# Substitutions in an antibody Fv against a bacterial DUF2267 domain-containing protein

The target, a bacterial DUF2267 domain-containing protein: MNFEKYVANGNLFLKELAEELGVPGDKDRAGRILRAVLHALRRRLTPEEFLDLLAQLPMCIKAIAVDGWRITESPDKSIKHVEDLIHAVMEEDRRTAARDLGNEQHAKEAIKAVIRVIKRHVSDGEIKDVEAELPKQLREFIEEA

The starting Fv (each chain numbered sequentially, with H: for heavy, L: for light and no prefix for the target): VH: QVQLQESGPGLVKPSETLSLTCTVSGFSISNSSLHWVRQAPGKGLEWLGVIALNVLKAYNTPFTSRLTISVDTSKNQFSLKLSSVTAADTAVYYCARAKGGSFAHWGQGTLVTVSS VL: EIVLTQSPDFQSVTPKEKVTITCRASQSVDNYLHWYQQKPDQSPKLLIKHASEPASGIPSRFSGSGSGTDFTLTINSLEAEDAATYYCQQSIKFPYTFGQGTKLEIK

Folding the sequences together gives this model.
């Protein structure tokens, strides 16, 4: 186990995300947004599909994604439209949602930024597997990101 | 090639602990969802539990107090311990890897008999 | 816990006939239902994943259909080698569960 390499890879991921979000250098904000998006996706996907997605992410990002997770929970089928996903993400960042995400349109763009960074780190096959679990509007949202 | 193989004692005395190891090759155990499934003679398949990302665990409800699944990444192995066994625990035990929720890769299975 | 109930428990069938096996879930599993074939003294073999997608190398005579709570495995022209026990399994949530099995024999 090499903690320095895990930390370095995690920091590189957060730096990439901060740049994608238009807040270069603000890893704390990038980290909060990343956590919120990963936890909202976790709520909607089957546990095995979320685990398959995580398998391709850096170790520290996996740690963020699984924090507080009860893997026996059922997928939250109320998340079916883009606005449902936006609201779920804002709920996961409740204390700081206004500062981090702003309004729903800014939150939508932040979610797209997170998805773009994830897509650069994860195989096309795994992204298609995630899309296959999602209703049409969310699938298209992932594809368009 | 993805391969899984169970190993361990074929005979266990009642009230003792059943202990099995699954040795894997062709994939990283640390990035995988690894399951145990058993089948009593002449009976159906019974899911026992999963370990994922070395630390995330879920056990089937009847086994929550008796079952432990763990990983040894240095040996590319994961293991099953089932305490306080009875004759009802006599079964073929399989290890398996899940992808997208389905099991395309299984070990060949090992029979464990619980008998005095 | 999601209970999967298969029908029939046992079926004796003539070669080249069409065989259907059903699996009913106690609550919706969407398309997260998978089918396995198991021959005596062998590990289960994945046939169909996600209700209708054939696994790699599976003969085209095997097909699956359904969603939600009602699922069907179909063998369009039974061959002697298809004598086996068939299981459905859900993966929408833990604990995973299997159906009780359907045993097919050749007349």
């Amino acid at each position: 186990m090499n903690f320095e390499k895990y930390v370095a890879n995690g920091n590189l991921f957060l730096k990439e995300l901060a740049e994608e979000l238009g807040v270069p250098g603000d890893k704390d904000r990038a980290g909060r947004i990343l956590r919120a998006v990963l936890h909202a996706l976790r709520r909607r996907l089957t546990p095995e599909e979320f685990l398959d997605l995580l398998a391709q992410l850096p170790m520290c990002i996996k740690a963020i994604a699984v924090d507080g997770w009860r893997i026996t929970e059922s997928p939250d089928k109320s998340i079916k439209h883009v606005e449902d996903l936006i609201h779920a993400v804002m709920e996961e960042d409740r204390r700081t949602a206004a500062r981090d995400l702003g309004n729903e349109q800014h939150a939508k763009e932040a979610i797209k930024a997170v998805i773009r960074v994830i897509k650069r780190h994860v195989s096309d096959g795994e992204i298609k597997d995630v899309e296959a679990e999602l209703p049409k509007q969310l699938r298209e949202f992932i594809e368009e990101a | 090639q993805v391969q899984l193989q169970e190993s361990g004692p074929g005979l266990v005395k009642p009230s003792e602990t059943l202990s099995l190891t699954c040795t894997v090759s062709g994939f990283s155990i640390s990035n995988s969802s690894l399951h145990w499934v058993r089948q009593a003679p002449g009976k159906g398949l019974e899911w026992l539990g999963v370990i994922a990302l070395n630390v995330l665990k879920a056990y089937n409800t009847p086994f929550t107090s008796r079952l432990t699944i763990s990983v040894d990444t240095s040996k590319n192995q994961f293991s099953l311990k089932l305490s306080s066994v009875t004759a009802a625990d006599t079964a073929v035990y399989y290890c398996a890897r899940a992808k997208g929720g389905s099991f395309a890769h299984w070990g060949q299975g090992t029979l464990v008999t619980v008998s005095s | 816990e999601i209970v999967l109930t298969q029908s029939p428990d046992f079926q004796s069938v003539t070669p080249k006939e069409k065989v259907t096996i059903t699996c009913r879930a106690s609550q919706s599993v969407d398309n997260y239902l998978h089918w396995y074939q198991q021959k005596p003294d062998q590990s289960p073999k994945l046939l169909i994943k996600h209700a209708s997608e054939p696994a790699s190398g599976i003969p085209s005579r095997f097909s699956g259909s359904g969603s939600g709570t009602d699922f069907t495995l179909t063998i369009n022209s039974l061959e002697a080698e298809d004598a086996a026990t068939y299981y459905c399994q859900q993966s929408i949530k833990f604990p995973y569960t299997f159906g009780q099995g359907t045993k097919l024999e050749i007349k």

All structures and effects on binding here come from computational prediction, not laboratory measurement.

## Glycine in place of H:Lys57

Modeling suggests that the binder retains its affinity with glycine in place of H:Lys57. Old and new residues alike only graze Ile71, so this CDR-H2 side chain probably contributes little. The lysine stays.

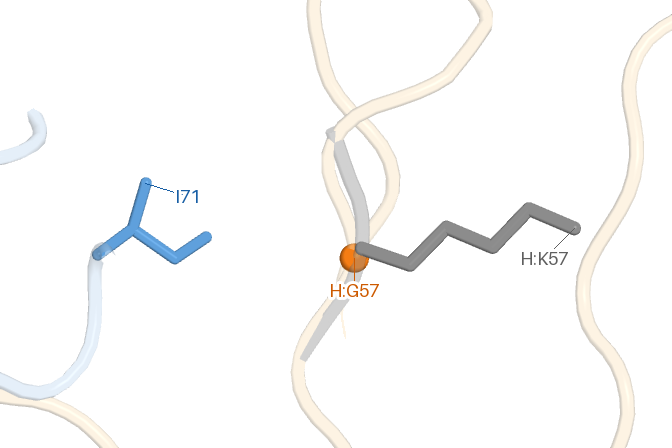
Glycine in place of H:Lys57 near Ile71, with the old side chain gray, the new one orange and target residues blue. Only one of the repeated predictions is pictured each time, with dashes for its possible hydrogen bonds; the discussion ignores those that don't recur across predictions.

## Threonine in place of H:Gly100

With threonine in place of H:Gly100, the binder is predicted to bind far less avidly. The glycine, in CDR-H3, makes a backbone hydrogen bond to Asp52, while the mutant cannot be placed reliably on the target. Threonine branches right beside the backbone and may be too bulky here. Glycine is kept.

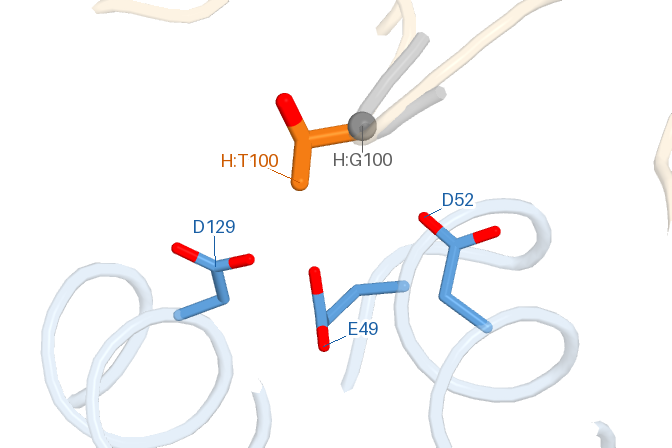
Threonine in place of H:Gly100, with Glu49, Asp52 and Asp129.

## Glutamine in place of L:Phe94

Given glutamine in place of L:Phe94, the mutant is expected to fall far short of the best design so far in binding. The CDR-L3 ring rests against Pro47, Glu48, Ile71 and Thr72. No dependable complex emerges with glutamine, whose flexible, polar side chain is probably a poor substitute for that broad nonpolar face. Phenylalanine stays.

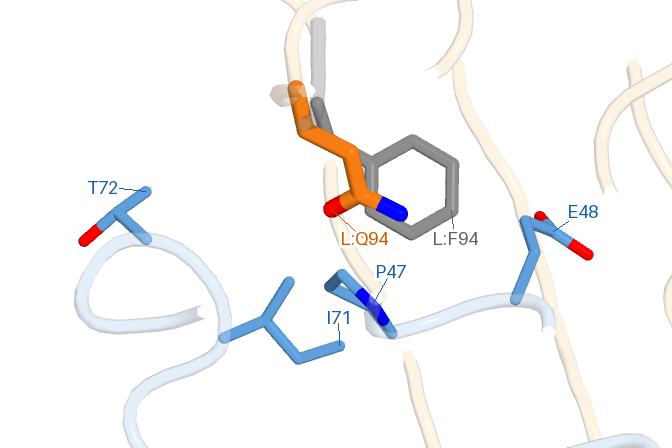
Glutamine in place of L:Phe94, with Pro47, Glu48, Ile71 and Thr72.

## Leucine in place of H:Asn31

For leucine in place of H:Asn31, predicted binding is much lower. The asparagine, in CDR-H1, lies against Ala55, and the mutant's position on the target is uncertain. That modest contact does not explain so large a drop. The substitution is set aside.

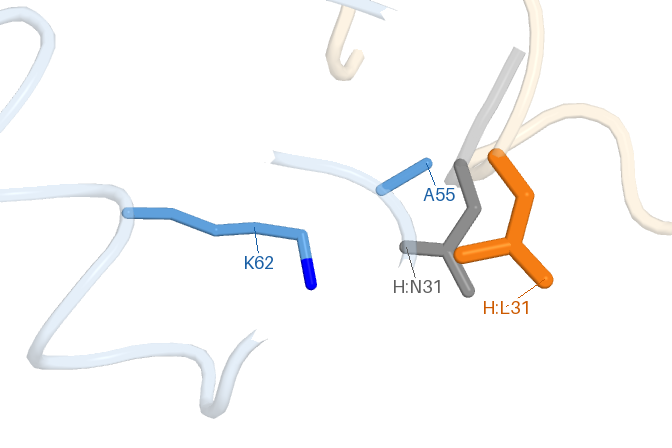
Leucine in place of H:Asn31, with Ala55 and Lys62.

## Lysine in place of L:Tyr96

The mutant with lysine in place of L:Tyr96 performs far worse in modeling than the best design so far. This CDR-L3 tyrosine both leans on Glu48 and hydrogen-bonds to it. Lysine might seem a natural partner for glutamate, yet it yields no trustworthy bound structure. A rigid ring holding a hydroxyl in position may matter more than opposite charge, and tyrosine remains.

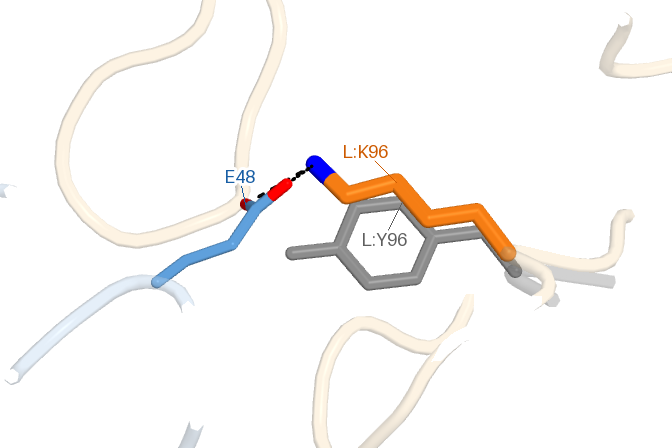
Lysine in place of L:Tyr96, with Glu48.

## Asparagine in place of H:Ser33

Next is asparagine in place of H:Ser33. This mutant is predicted to bind more strongly than the best design so far. The CDR-H1 serine hydrogen-bonds to Glu48. Asparagine preserves that bond, adds a hydrogen bond to Asp52, and settles against Glu48 and Leu51. Its longer side chain ends in an amide, which seems well suited to bridging these acidic residues. It is carried forward.

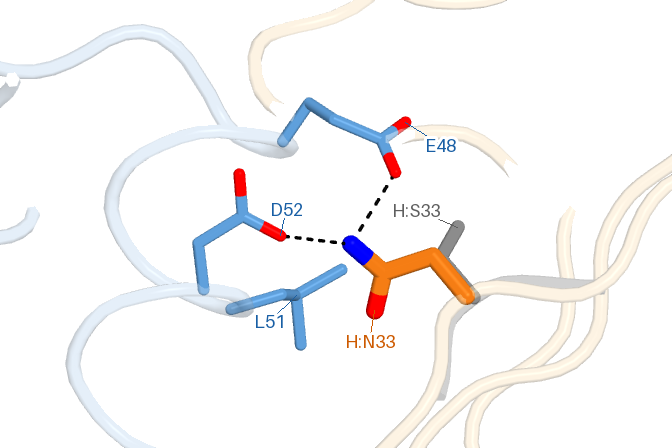
Asparagine in place of H:Ser33, with Glu48, Leu51 and Asp52.

## Serine in place of H:Gly100

Modeling suggests that the binder gains affinity with serine in place of H:Gly100. The backbone hydrogen bond to Asp52 survives and serine adds a hydrogen bond to Glu49, although H:Ala58 loses its packing against Ile71. Serine offers a hydroxyl without threonine's extra methyl group, which suggests there is room for only a small polar side chain. It joins the best design so far.

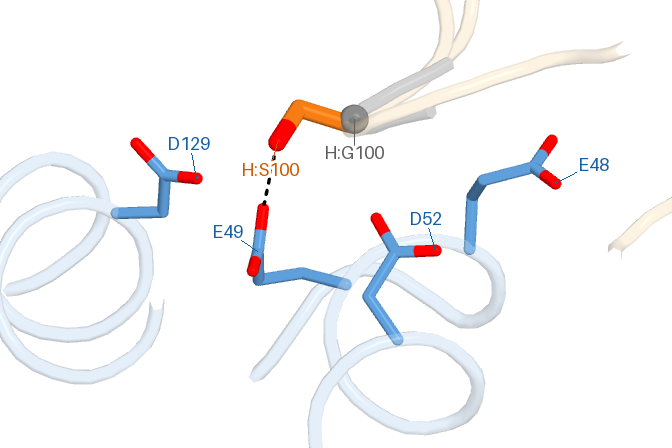
Serine in place of H:Gly100, with Glu48, Glu49, Asp52 and Asp129.

## Glycine in place of H:Lys99

With glycine in place of H:Lys99, the binder is expected to hold the target much less avidly. The CDR-H3 lysine lies along Asp52 and forms a salt bridge with Glu126. Glycine hardly reaches Asp52 and has no charge to offer, and L:Lys93 also stops packing against Ser74. Removing a positive charge from such acidic surroundings is a likely cause. Lysine stays.

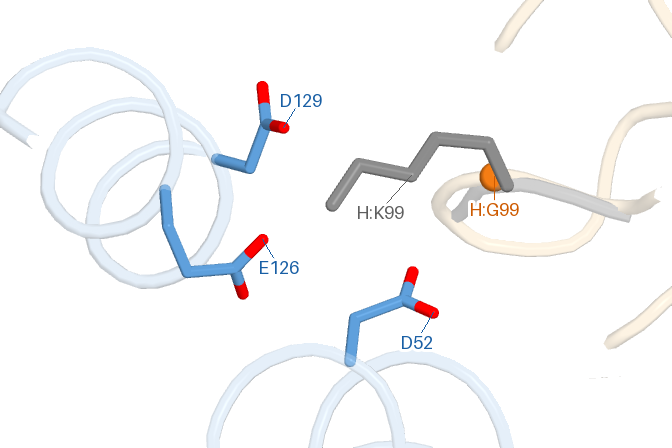
Glycine in place of H:Lys99, with Asp52, Glu126 and Asp129.

## Asparagine in place of L:Ile92

Given asparagine in place of L:Ile92, binding is expected to fall well below that of the best design so far. This CDR-L3 position trades nonpolar contact with Pro75 for a hydrogen bond to Lys77, and H:Ala98 loses its packing against Glu48. A hydrogen bond that competes with water may be poor compensation for uncovering the proline. Isoleucine is retained.

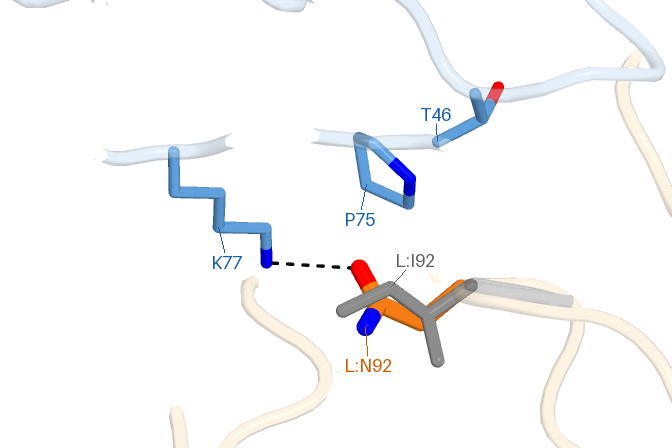
Asparagine in place of L:Ile92, with Thr46, Pro75 and Lys77.

## Isoleucine in place of H:Leu56

For isoleucine in place of H:Leu56, computed binding is higher. Leucine at this CDR-H2 position contacts Val66 and Trp69, whereas isoleucine contacts Leu51 and Val66. Elsewhere, H:Leu53 now meets Ala55 and L:Phe94 meets Leu51, while H:Ala98 gives up its packing against Glu48. The two side chains are isomers, so the gain probably reflects a shape that better fits this hydrophobic patch. Isoleucine is carried forward.

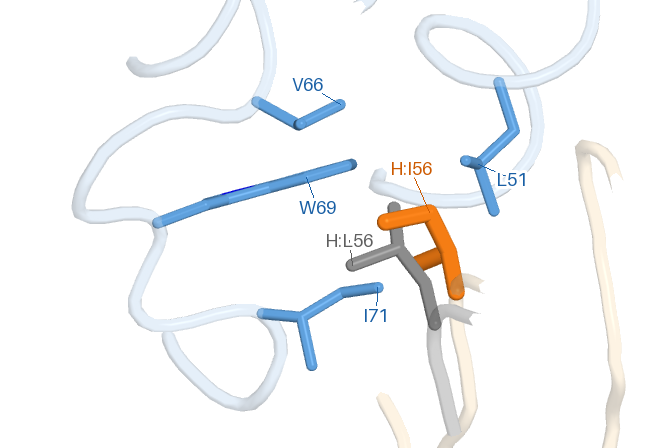
Isoleucine in place of H:Leu56, with Leu51, Val66, Trp69 and Ile71.

## Tyrosine in place of H:Ala58

Against the target, the mutant with tyrosine in place of H:Ala58 is predicted to perform worse than the best design so far. The CDR-H2 alanine only skims Ile71, while tyrosine presses against Ile71 and Thr72. H:Asn31 gains packing on Ala55, but L:Lys93 loses it on Ser74, as does L:Phe94 on Leu51. The large ring may make its contacts at the light chain's expense. Alanine remains.

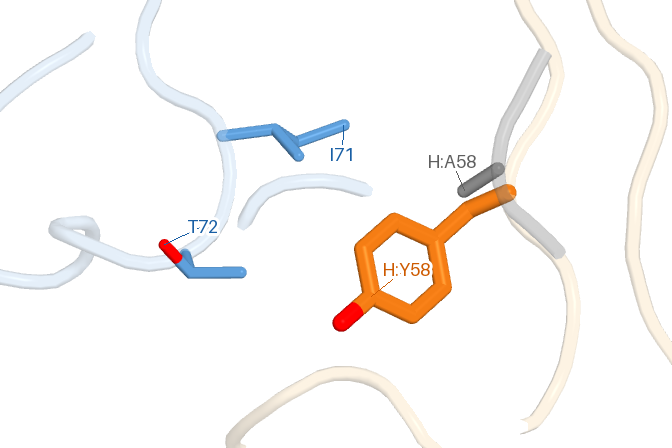
Tyrosine in place of H:Ala58, with Ile71 and Thr72.

## Histidine in place of H:Lys99

This mutant has histidine in place of H:Lys99, and is modeled as binding more weakly than the best design so far. Histidine still sits against Asp52, but exchanges the Glu126 salt bridge for a hydrogen bond to Asp129. The contacts of H:Leu53 with Ala55 and L:Phe94 with Leu51 also lapse. Shorter and mostly uncharged, histidine seems to do only part of lysine's job, so lysine is kept.

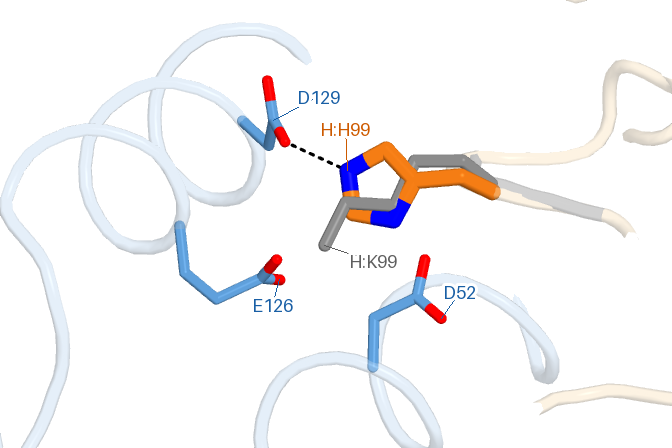
Histidine in place of H:Lys99, with Asp52, Glu126 and Asp129.

## Tyrosine in place of H:Asn31

Modeling suggests that affinity is about unchanged with tyrosine in place of H:Asn31. By now the asparagine only brushes Ala55 and Lys62, and tyrosine just skims Ala55. The position looks peripheral, which leaves the result with leucine, obtained in an earlier design, unexplained. Asparagine stays.

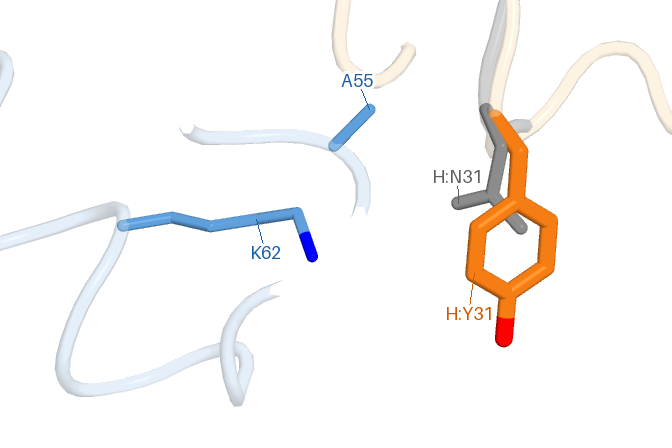
Tyrosine in place of H:Asn31, with Ala55 and Lys62.

## Arginine in place of L:Lys93

With arginine in place of L:Lys93, the binder is predicted to bind much as before. Both long, positive side chains reach from CDR-L3 to lie against Glu73 and Ser74. Arginine adds a hydrogen bond to Ser74 without evident benefit, and is not adopted.

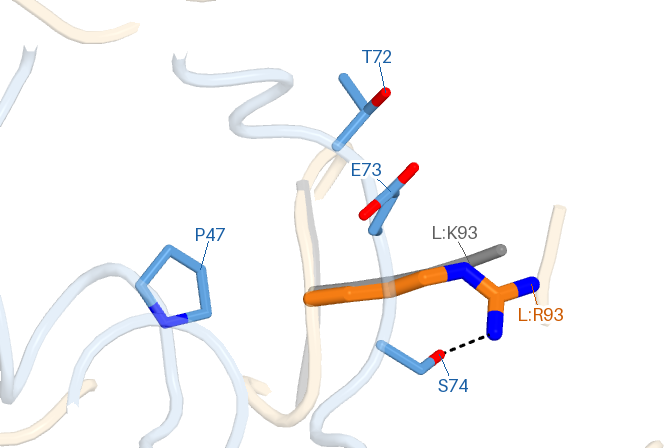
Arginine in place of L:Lys93, with Pro47, Thr72, Glu73 and Ser74.

## Phenylalanine in place of L:Tyr32

Given phenylalanine in place of L:Tyr32, the mutant is expected to surpass the best design so far in binding. Either ring in this CDR-L1 position rests on Thr46 and Glu133, so the contacts do not explain the gain. Possibly the tyrosine hydroxyl sheds water on binding and gets little in return. Phenylalanine is kept.

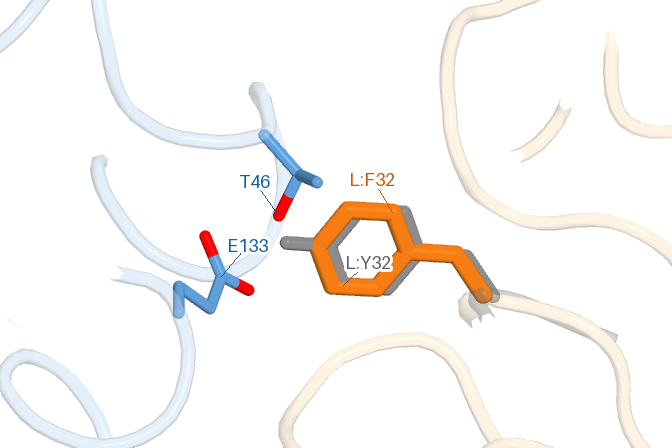
Phenylalanine in place of L:Tyr32, with Thr46 and Glu133.

## The design with H:Asn33, H:Ile56, H:Ser100 and L:Phe32

The best design overall carries these four substitutions and has a confidently modeled interface. It is predicted to bind far better than the starting Fv.

Its sequence: VH: QVQLQESGPGLVKPSETLSLTCTVSGFSISNSNLHWVRQAPGKGLEWLGVIALNVIKAYNTPFTSRLTISVDTSKNQFSLKLSSVTAADTAVYYCARAKSGSFAHWGQGTLVTVSS VL: EIVLTQSPDFQSVTPKEKVTITCRASQSVDNFLHWYQQKPDQSPKLLIKHASEPASGIPSRFSGSGSGTDFTLTINSLEAEDAATYYCQQSIKFPYTFGQGTKLEIK

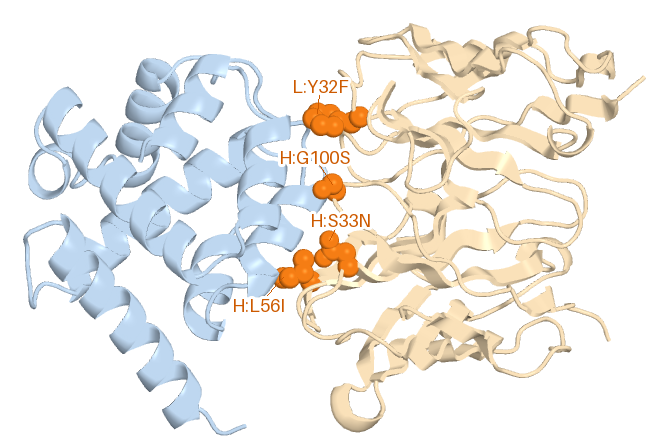
The whole final complex, with the target pale blue, the binder pale orange and the side chains that differ from the start as orange spheres.

## What this target wants from a binder

The predictions favor well-placed hydrogen-bond donors facing the target's acidic helix. H:Asn33, H:His35 and L:Tyr96 converge on Glu48, H:Asn33 also reaches Asp52, and the small H:Ser100 engages Glu49 and Asp52. Salt bridges join H:Lys99 to Glu126 and L:Asp30 to Lys77, although L:Asp30, like H:His35, is never varied here.

They also favor nonpolar side chains of matching shape. H:Ala52, H:Leu53 and H:Ile56 together cover the patch around Leu51, Leu54 and Val66. On the light chain, L:Ile92 sits on Pro75, L:Phe94 on Pro47 and Ile71, and L:Phe32 on Thr46 and Glu133.

The predictions argue against polar amides at L:92 and L:94, lysine at L:96, threonine at H:100, a bulky ring at H:58, leucine at H:31, and giving up the positive charge at H:99. An added contact is not enough to raise predicted affinity, so each is best weighed against the packing and charge pairing it displaces.